Student: The target is a DUF86 domain-containing protein from Ignavibacteria: MGNEDRIRILHMIDAAVEALSFIDDVDKKIFSQSRILILSVIKDIEIIGEAASKISEETKLLYSEIPWKDIVGMRNRLIHGYFDVNINLVWNTTKNNLPPLIKSLKEIITKENE

The starting binder is a nanobody: EVQLQESGGGLVQAGGSLRLSCAASGRTFSILAMGWFRQAPGKEREFVAEIRWSDGSTYYADSVKGRFTISRDNAKNTVYLQMNSLKPEDTAVYYCAALLGDSGFHLYWGQGTQVTVSS

How does it sit?

Tutor: The structures and outcomes we discuss are predictions, not measurements. Numbering is sequential along each chain, with no antibody scheme. The binder's framework lies against a mostly helical surface, with F37 on target F22 and I36, and F47 on target V26 and L37. CDR2 meets the target around Q33 to I36, while CDR3 reaches target R35, I36, L39, Y82 and F83.

Student: Binder Y59 in CDR2 touches target I30 and Q33; in CDR3, F105 touches target Y82 and F83, and L107 target I36. How would you classify the candidate Y59L/F105L/L107N?

Tutor: As strongly affinity-reducing in the prediction. No reliable pose emerges. Losing two aromatic rings may cost packing in this background, but no single replacement can be blamed.

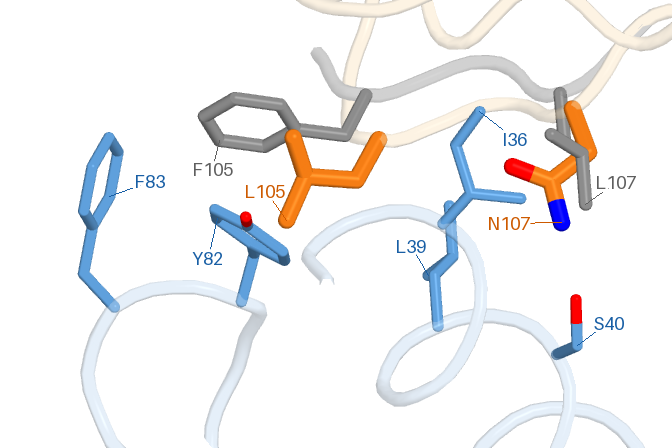
F105L/L107N overlaid on the starting pose, with old side chains gray, new ones orange, and target residues, including I36 and F83, blue. In every panel, a dashed line is a polar contact in that particular model; only those that persist from model to model count as bonds in the text.

Student: Binder R52 hydrogen-bonds to target Q33's backbone and lies against target R35; L99 touches target R35 and L39. Does R52K/Y59L/L99N compromise binding?

Tutor: No, predicted binding improves, making this the current lead. K52 keeps the backbone bond without crowding target R35, to which N99 now hydrogen-bonds, and L59 touches target I30, Q33 and S34. That arginine plausibly prefers a polar partner to a positive neighbor.

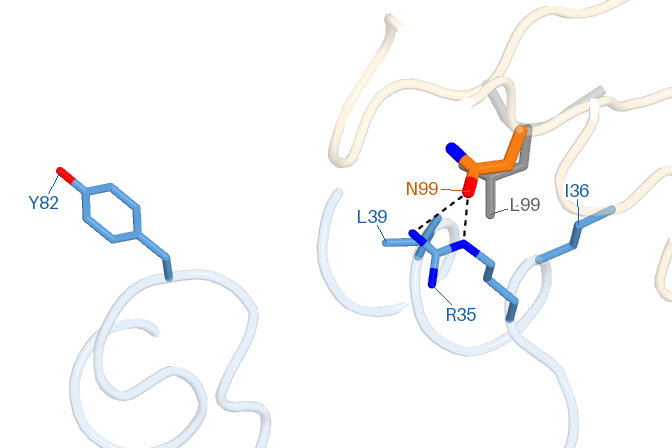
L99N beside target R35, I36 and L39.

Student: L59Y/N99L/F105W reverses two of those replacements and enlarges binder F105, now on target L39 and F83. Tighter or looser than the current lead?

Tutor: Looser, as modelled. W105 touches target R35 and F83, but the hydrogen bonds to target R35 and Q33 disappear, which may explain the decline.

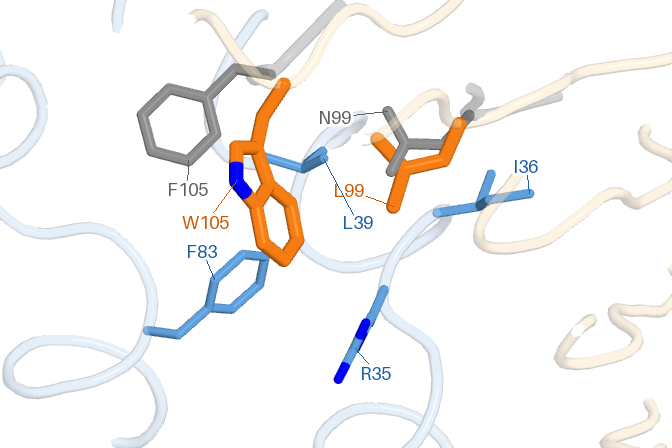
F105W/N99L near target R35, L39 and F83.

Student: Binder E50 hydrogen-bonds to target S34 and the backbone of R35 and I36, K52 bonds to target Q33, and L107 contacts target I36, L39 and S40. My colleague thinks E50I/K52M/L107I binds more poorly. Is that so?

Tutor: Yes, far more poorly by prediction, with no dependable pose. Isoleucine and methionine cannot supply those CDR2 hydrogen bonds, a likely cost.

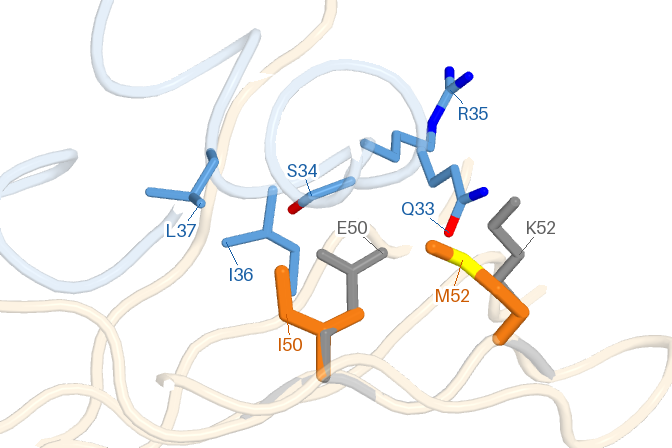
E50I/K52M overlaid on the earlier pose, beside target Q33 through L37.

Student: Would you keep or drop F105L/L107N, changing the binder residues that rest on target I36, L39, S40 and F83?

Tutor: Keep it; computed binding improves, and it becomes the current lead. L105 preserves contact with target L39 and F83, while N107 hydrogen-bonds to target S40 and the I36 backbone, probably because its amide suits those polar groups. This design differs from the first candidate only by R52K/L99N, so background matters.

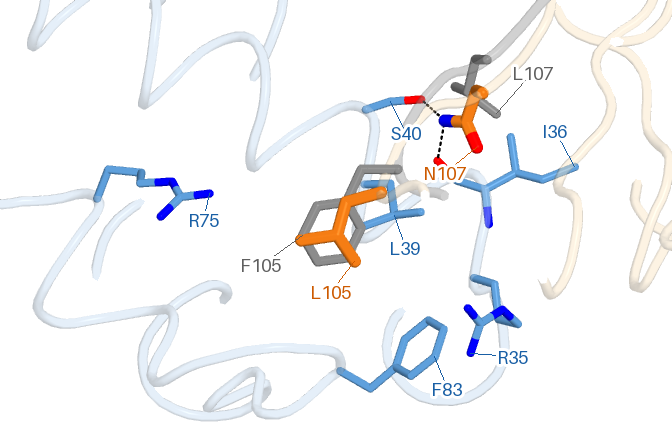
F105L/L107N among target I36, L39, S40 and F83.

Student: Binder E50 bonds to target S34, L59 touches target Q33 and S34, and N99 bonds to target R35. How does E50Q/L59S/N99F rate?

Tutor: Sharply affinity-reducing, the prediction says, and without a settled pose. Removing E50's charge, L59's bulk and N99's amide could each contribute.

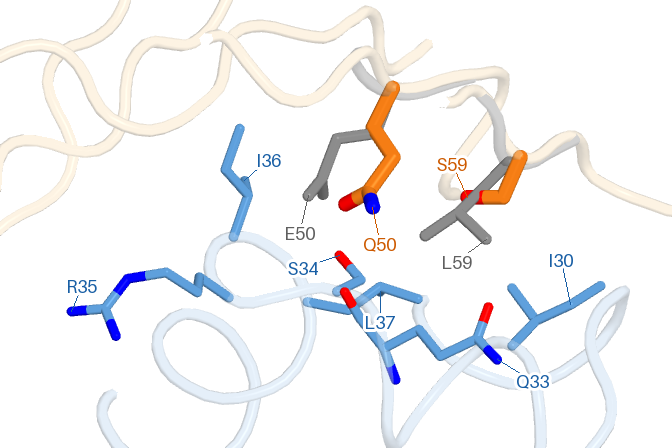
E50Q/L59S overlaid on the earlier pose, near target I30, Q33 and S34.

Student: Binder G35 in CDR1 grazes target I36, and G101 in CDR3 grazes target Y82 and F83. Does G35I/G101F compromise binding?

Tutor: Yes, predicted binding suffers badly, and no convincing pose forms. These glycines may provide space or backbone freedom that bulky residues remove.

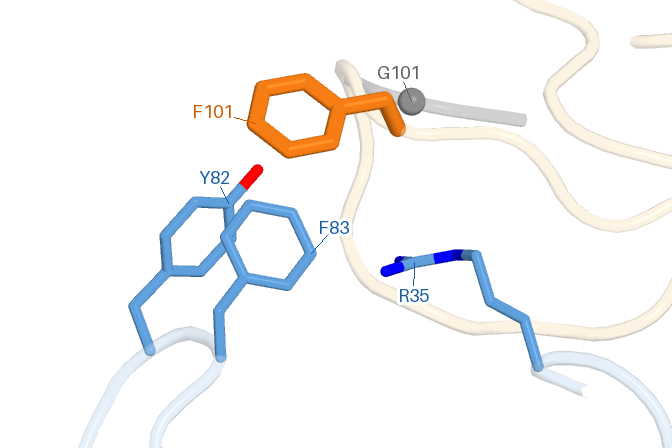
G101F overlaid on the earlier pose, near target R35, Y82 and F83.

Student: Binder L59 rests on target Q33 and S34, D102 skims target Y82, and L105 meets target L39 and F83. Is L59M/D102P/L105R tighter or looser?

Tutor: Much looser, as computed. The pose shifts: M59 lands on target H80, P102 brushes target R35 and L39, and R105 finds no stable partner. Proline may reshape CDR3 while arginine gives up hydrophobic packing.

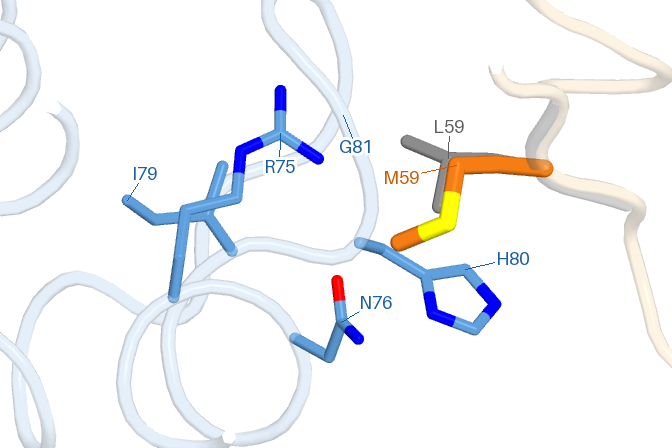
L59M near target I79 and H80, with the old binder overlaid on the new pose.

Student: Binder K52 now only brushes target Q33, H106 brushes target L39, and L105 sits on target L39 and F83. My colleague expects K52W/L105P/H106S to weaken binding. Do you agree?

Tutor: Yes, the predicted loss is large. W52 bonds to target Q33's backbone and touches target R35, but P105 and S106 make no lasting contact. Lost CDR3 packing probably outweighs the gain.

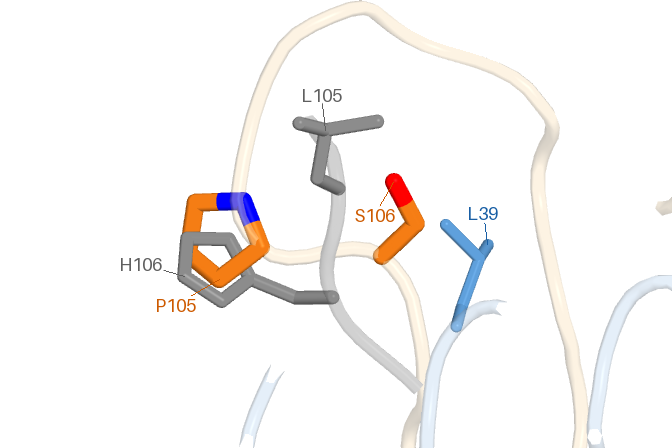
L105P/H106S near target L39, with the old binder overlaid on the new pose.

Student: Binder A98 lightly touches target I36, G101 skims target Y82 and F83, and L105 contacts target L39 and F83. Keep or drop A98W/G101I/L105F?

Tutor: Drop it; expected binding falls steeply. F105 touches target Y82 and F83, while W98 and I101 lack steady partners. Earlier leads tolerate F105, so I suspect the other bulky replacements distort the loop.

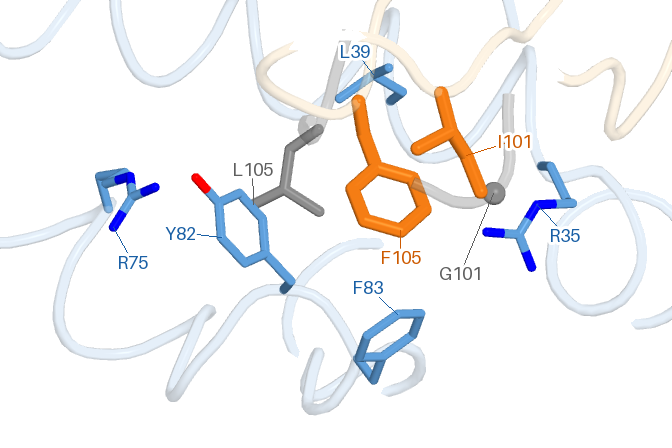
L105F/G101I near target L39, Y82 and F83.

Student: How would you class L59Q/G101F, changing the binder's leucine on target Q33 and S34 and its glycine beside target Y82 and F83?

Tutor: As greatly reducing predicted affinity, with no trustworthy pose. G101F recurs in a poor candidate, which casts suspicion on it without isolating it.

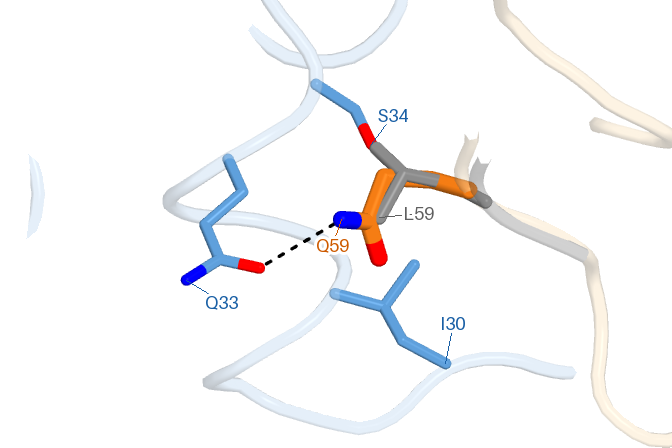
L59Q beside target I30, Q33 and S34.

Student: Binder E50 and N99 bond to target S34 and R35 respectively, and G104 grazes target Y82 and F83. Does E50I/N99S/G104P hurt binding?

Tutor: Yes, severely in the prediction, leaving the pose unresolved. Isoleucine cannot make E50's hydrogen bond, a plausible cause, though the CDR3 replacements may also matter.

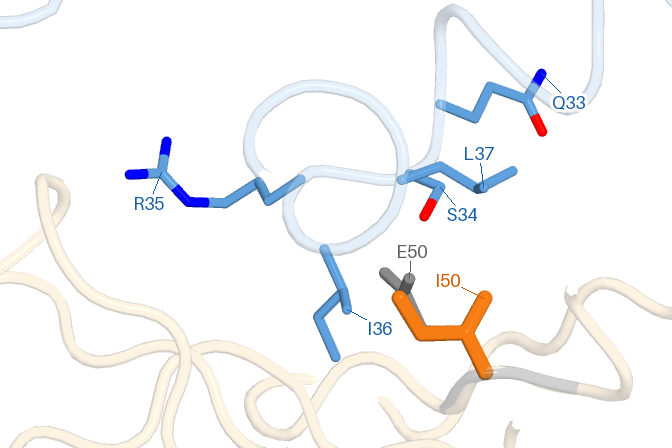
E50I overlaid on the earlier pose, beside target S34, R35 and I36.

Student: Binder N107 bonds to target I36 and S40; G35 skims target I36, and G104 target Y82 and F83. Tighter or looser with G35H/G104E/N107E?

Tutor: Far looser, as modelled, with no credible pose. Glutamate lacks asparagine's hydrogen-bond donor, and histidine may crowd the space near target I36.

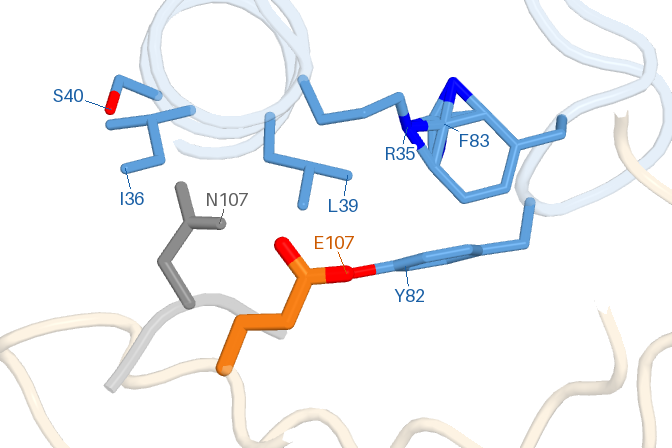
N107E near target I36, L39 and S40.

Student: Binder L32 in CDR1 leans on target R35, while G101 and D102 brush target Y82. Is L32I/G101S/D102Y weaker, as my colleague suspects?

Tutor: Yes, it is predicted to be much weaker. I32 touches target Y82 instead, and neither S101 nor Y102 holds a contact, suggesting that the loops sit differently.

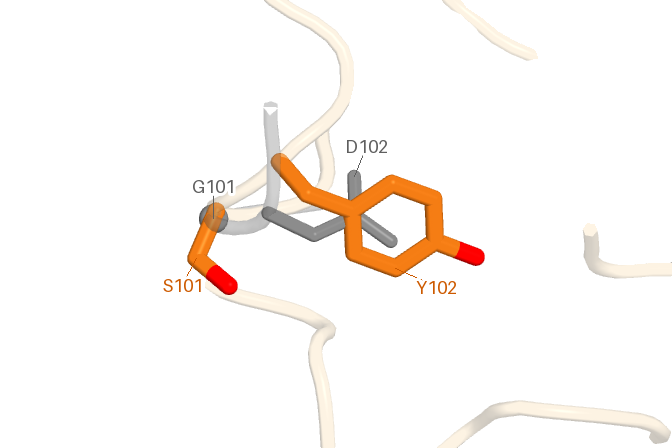
D102Y/G101S with the old binder overlaid on the new pose and no target residue close enough to draw.

Student: With binder L32 on target R35, M34 grazing target I36 and H106 grazing target L39, would you keep L32E/M34V/H106T?

Tutor: Keep it; predicted binding improves, so it is now the current lead. E32 has no steady contact, and V34 and T106 remain marginal. Elsewhere, binder K52 regains its bond to target Q33, L59 reaches target I30, and N99 meets target I36, which binder A33 and A97 leave. The replaced residues' contacts don't explain the gain; it may be indirect.

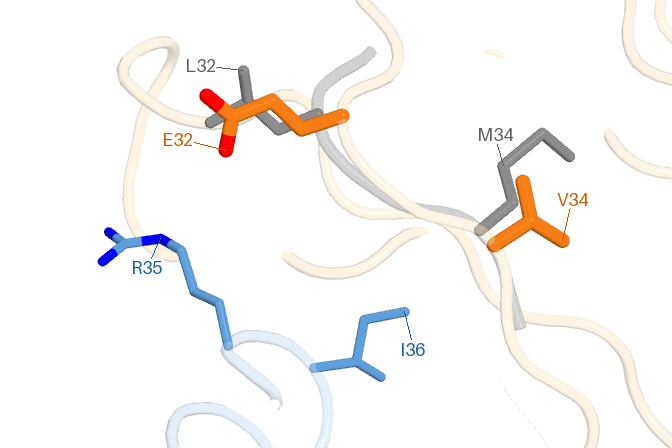
L32E/M34V near target R35 and I36.

Student: Binder G104 now skims target R35, L105 contacts target L39 and F83, and T106 brushes target L39. Is G104E/L105R/T106K enhancing, reducing or neutral?

Tutor: About neutral for predicted affinity, so the current lead stays. E104's backbone bonds to target R35, K106 remains peripheral, and R105 forms a salt bridge with target E46, though near positive target R75. New polar contacts may offset the lost packing.

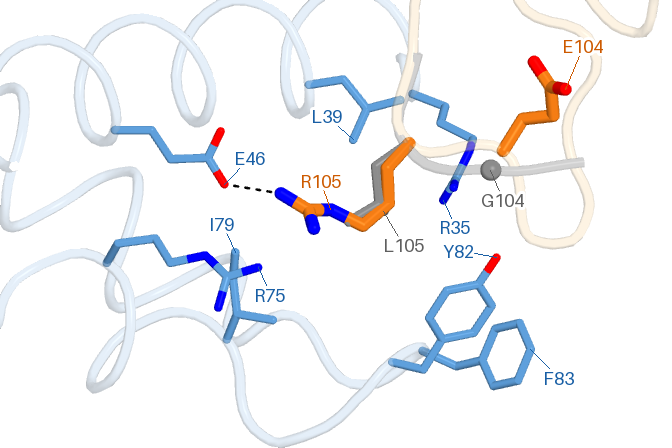
L105R/G104E among target R35, E46, R75 and F83.

Student: Binder N99 touches target R35 and I36, L105 touches target L39 and F83, and N107 bonds to target I36 and S40. Does N99K/L105S/N107G compromise binding?

Tutor: Yes, computed binding drops heavily, with no reliable pose. Lysine probably repels target R35, while the smaller residues surrender packing and side-chain hydrogen bonds.

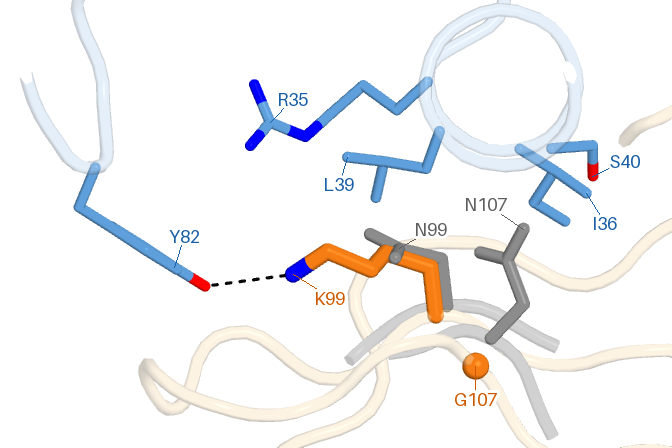
N99K/N107G near target R35, I36 and S40.

Student: Binder G35 grazes target I36, L59 covers target I30, Q33 and S34, and S103 has no regular partner. Is G35I/L59W/S103W tighter or looser?

Tutor: Much looser by prediction, and its placement is uncertain. The added bulk may not fit, particularly near target I36.

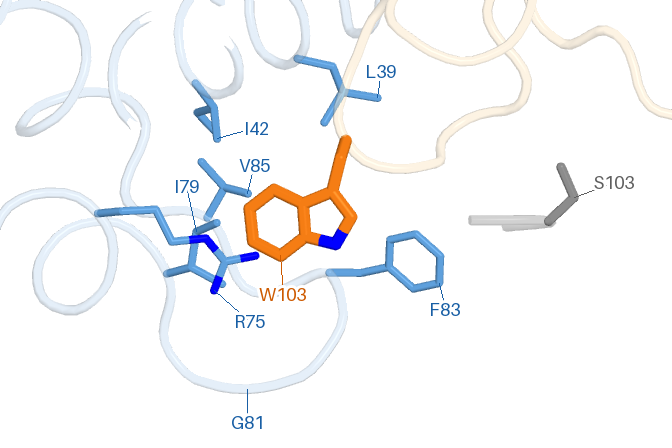
S103W overlaid on the earlier pose, near target L39, I79 and F83.

Student: Which design comes out best overall?

Tutor: The one carrying L32E/M34V/R52K/Y59L/L99N/F105L/H106T/L107N: EVQLQESGGGLVQAGGSLRLSCAASGRTFSIEAVGWFRQAPGKEREFVAEIKWSDGSTLYADSVKGRFTISRDNAKNTVYLQMNSLKPEDTAVYYCAANLGDSGLTNYWGQGTQVTVSS

Its interface is confidently modelled, and its predicted binding is far better than the start's.

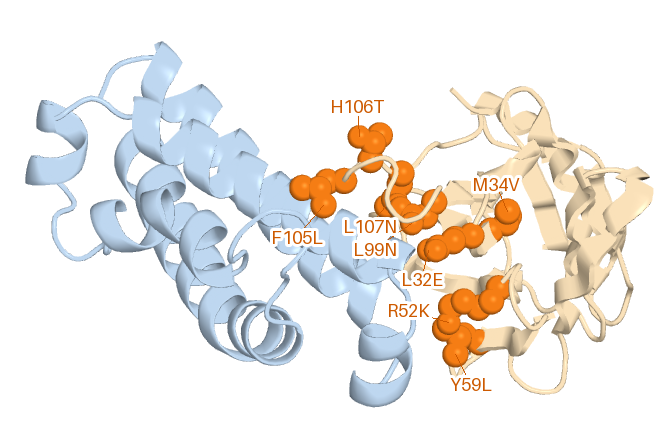
The final complex, with the target pale blue, the binder pale orange and side chains that differ from the start as orange spheres.

Student: What does this target want from a binder?

Tutor: The favored design rests on an unchanged framework: aromatic F37 and F47 cover target F22, V26, I36 and L37, R45 pairs with target E18, and D62 and S63 hydrogen-bond to target D25. In CDR2, the predictions favor glutamate at 50 for target S34, lysine at 52 for target Q33's backbone, and leucine at 59. In CDR3, they favor neutral, polar N99 beside target R35, hydrophobic L105 on target L39 and F83, and N107 bonding to target I36 and S40. Arginine at binder 105 appears tolerable in the candidate where it finds a salt bridge.

The predictions disfavor candidates that replace binder E50, G35 or G101, put proline in CDR3, or place lysine at 99, next to target R35. Because the replacements come in groups, these preferences are inferences that may depend on the surrounding sequence.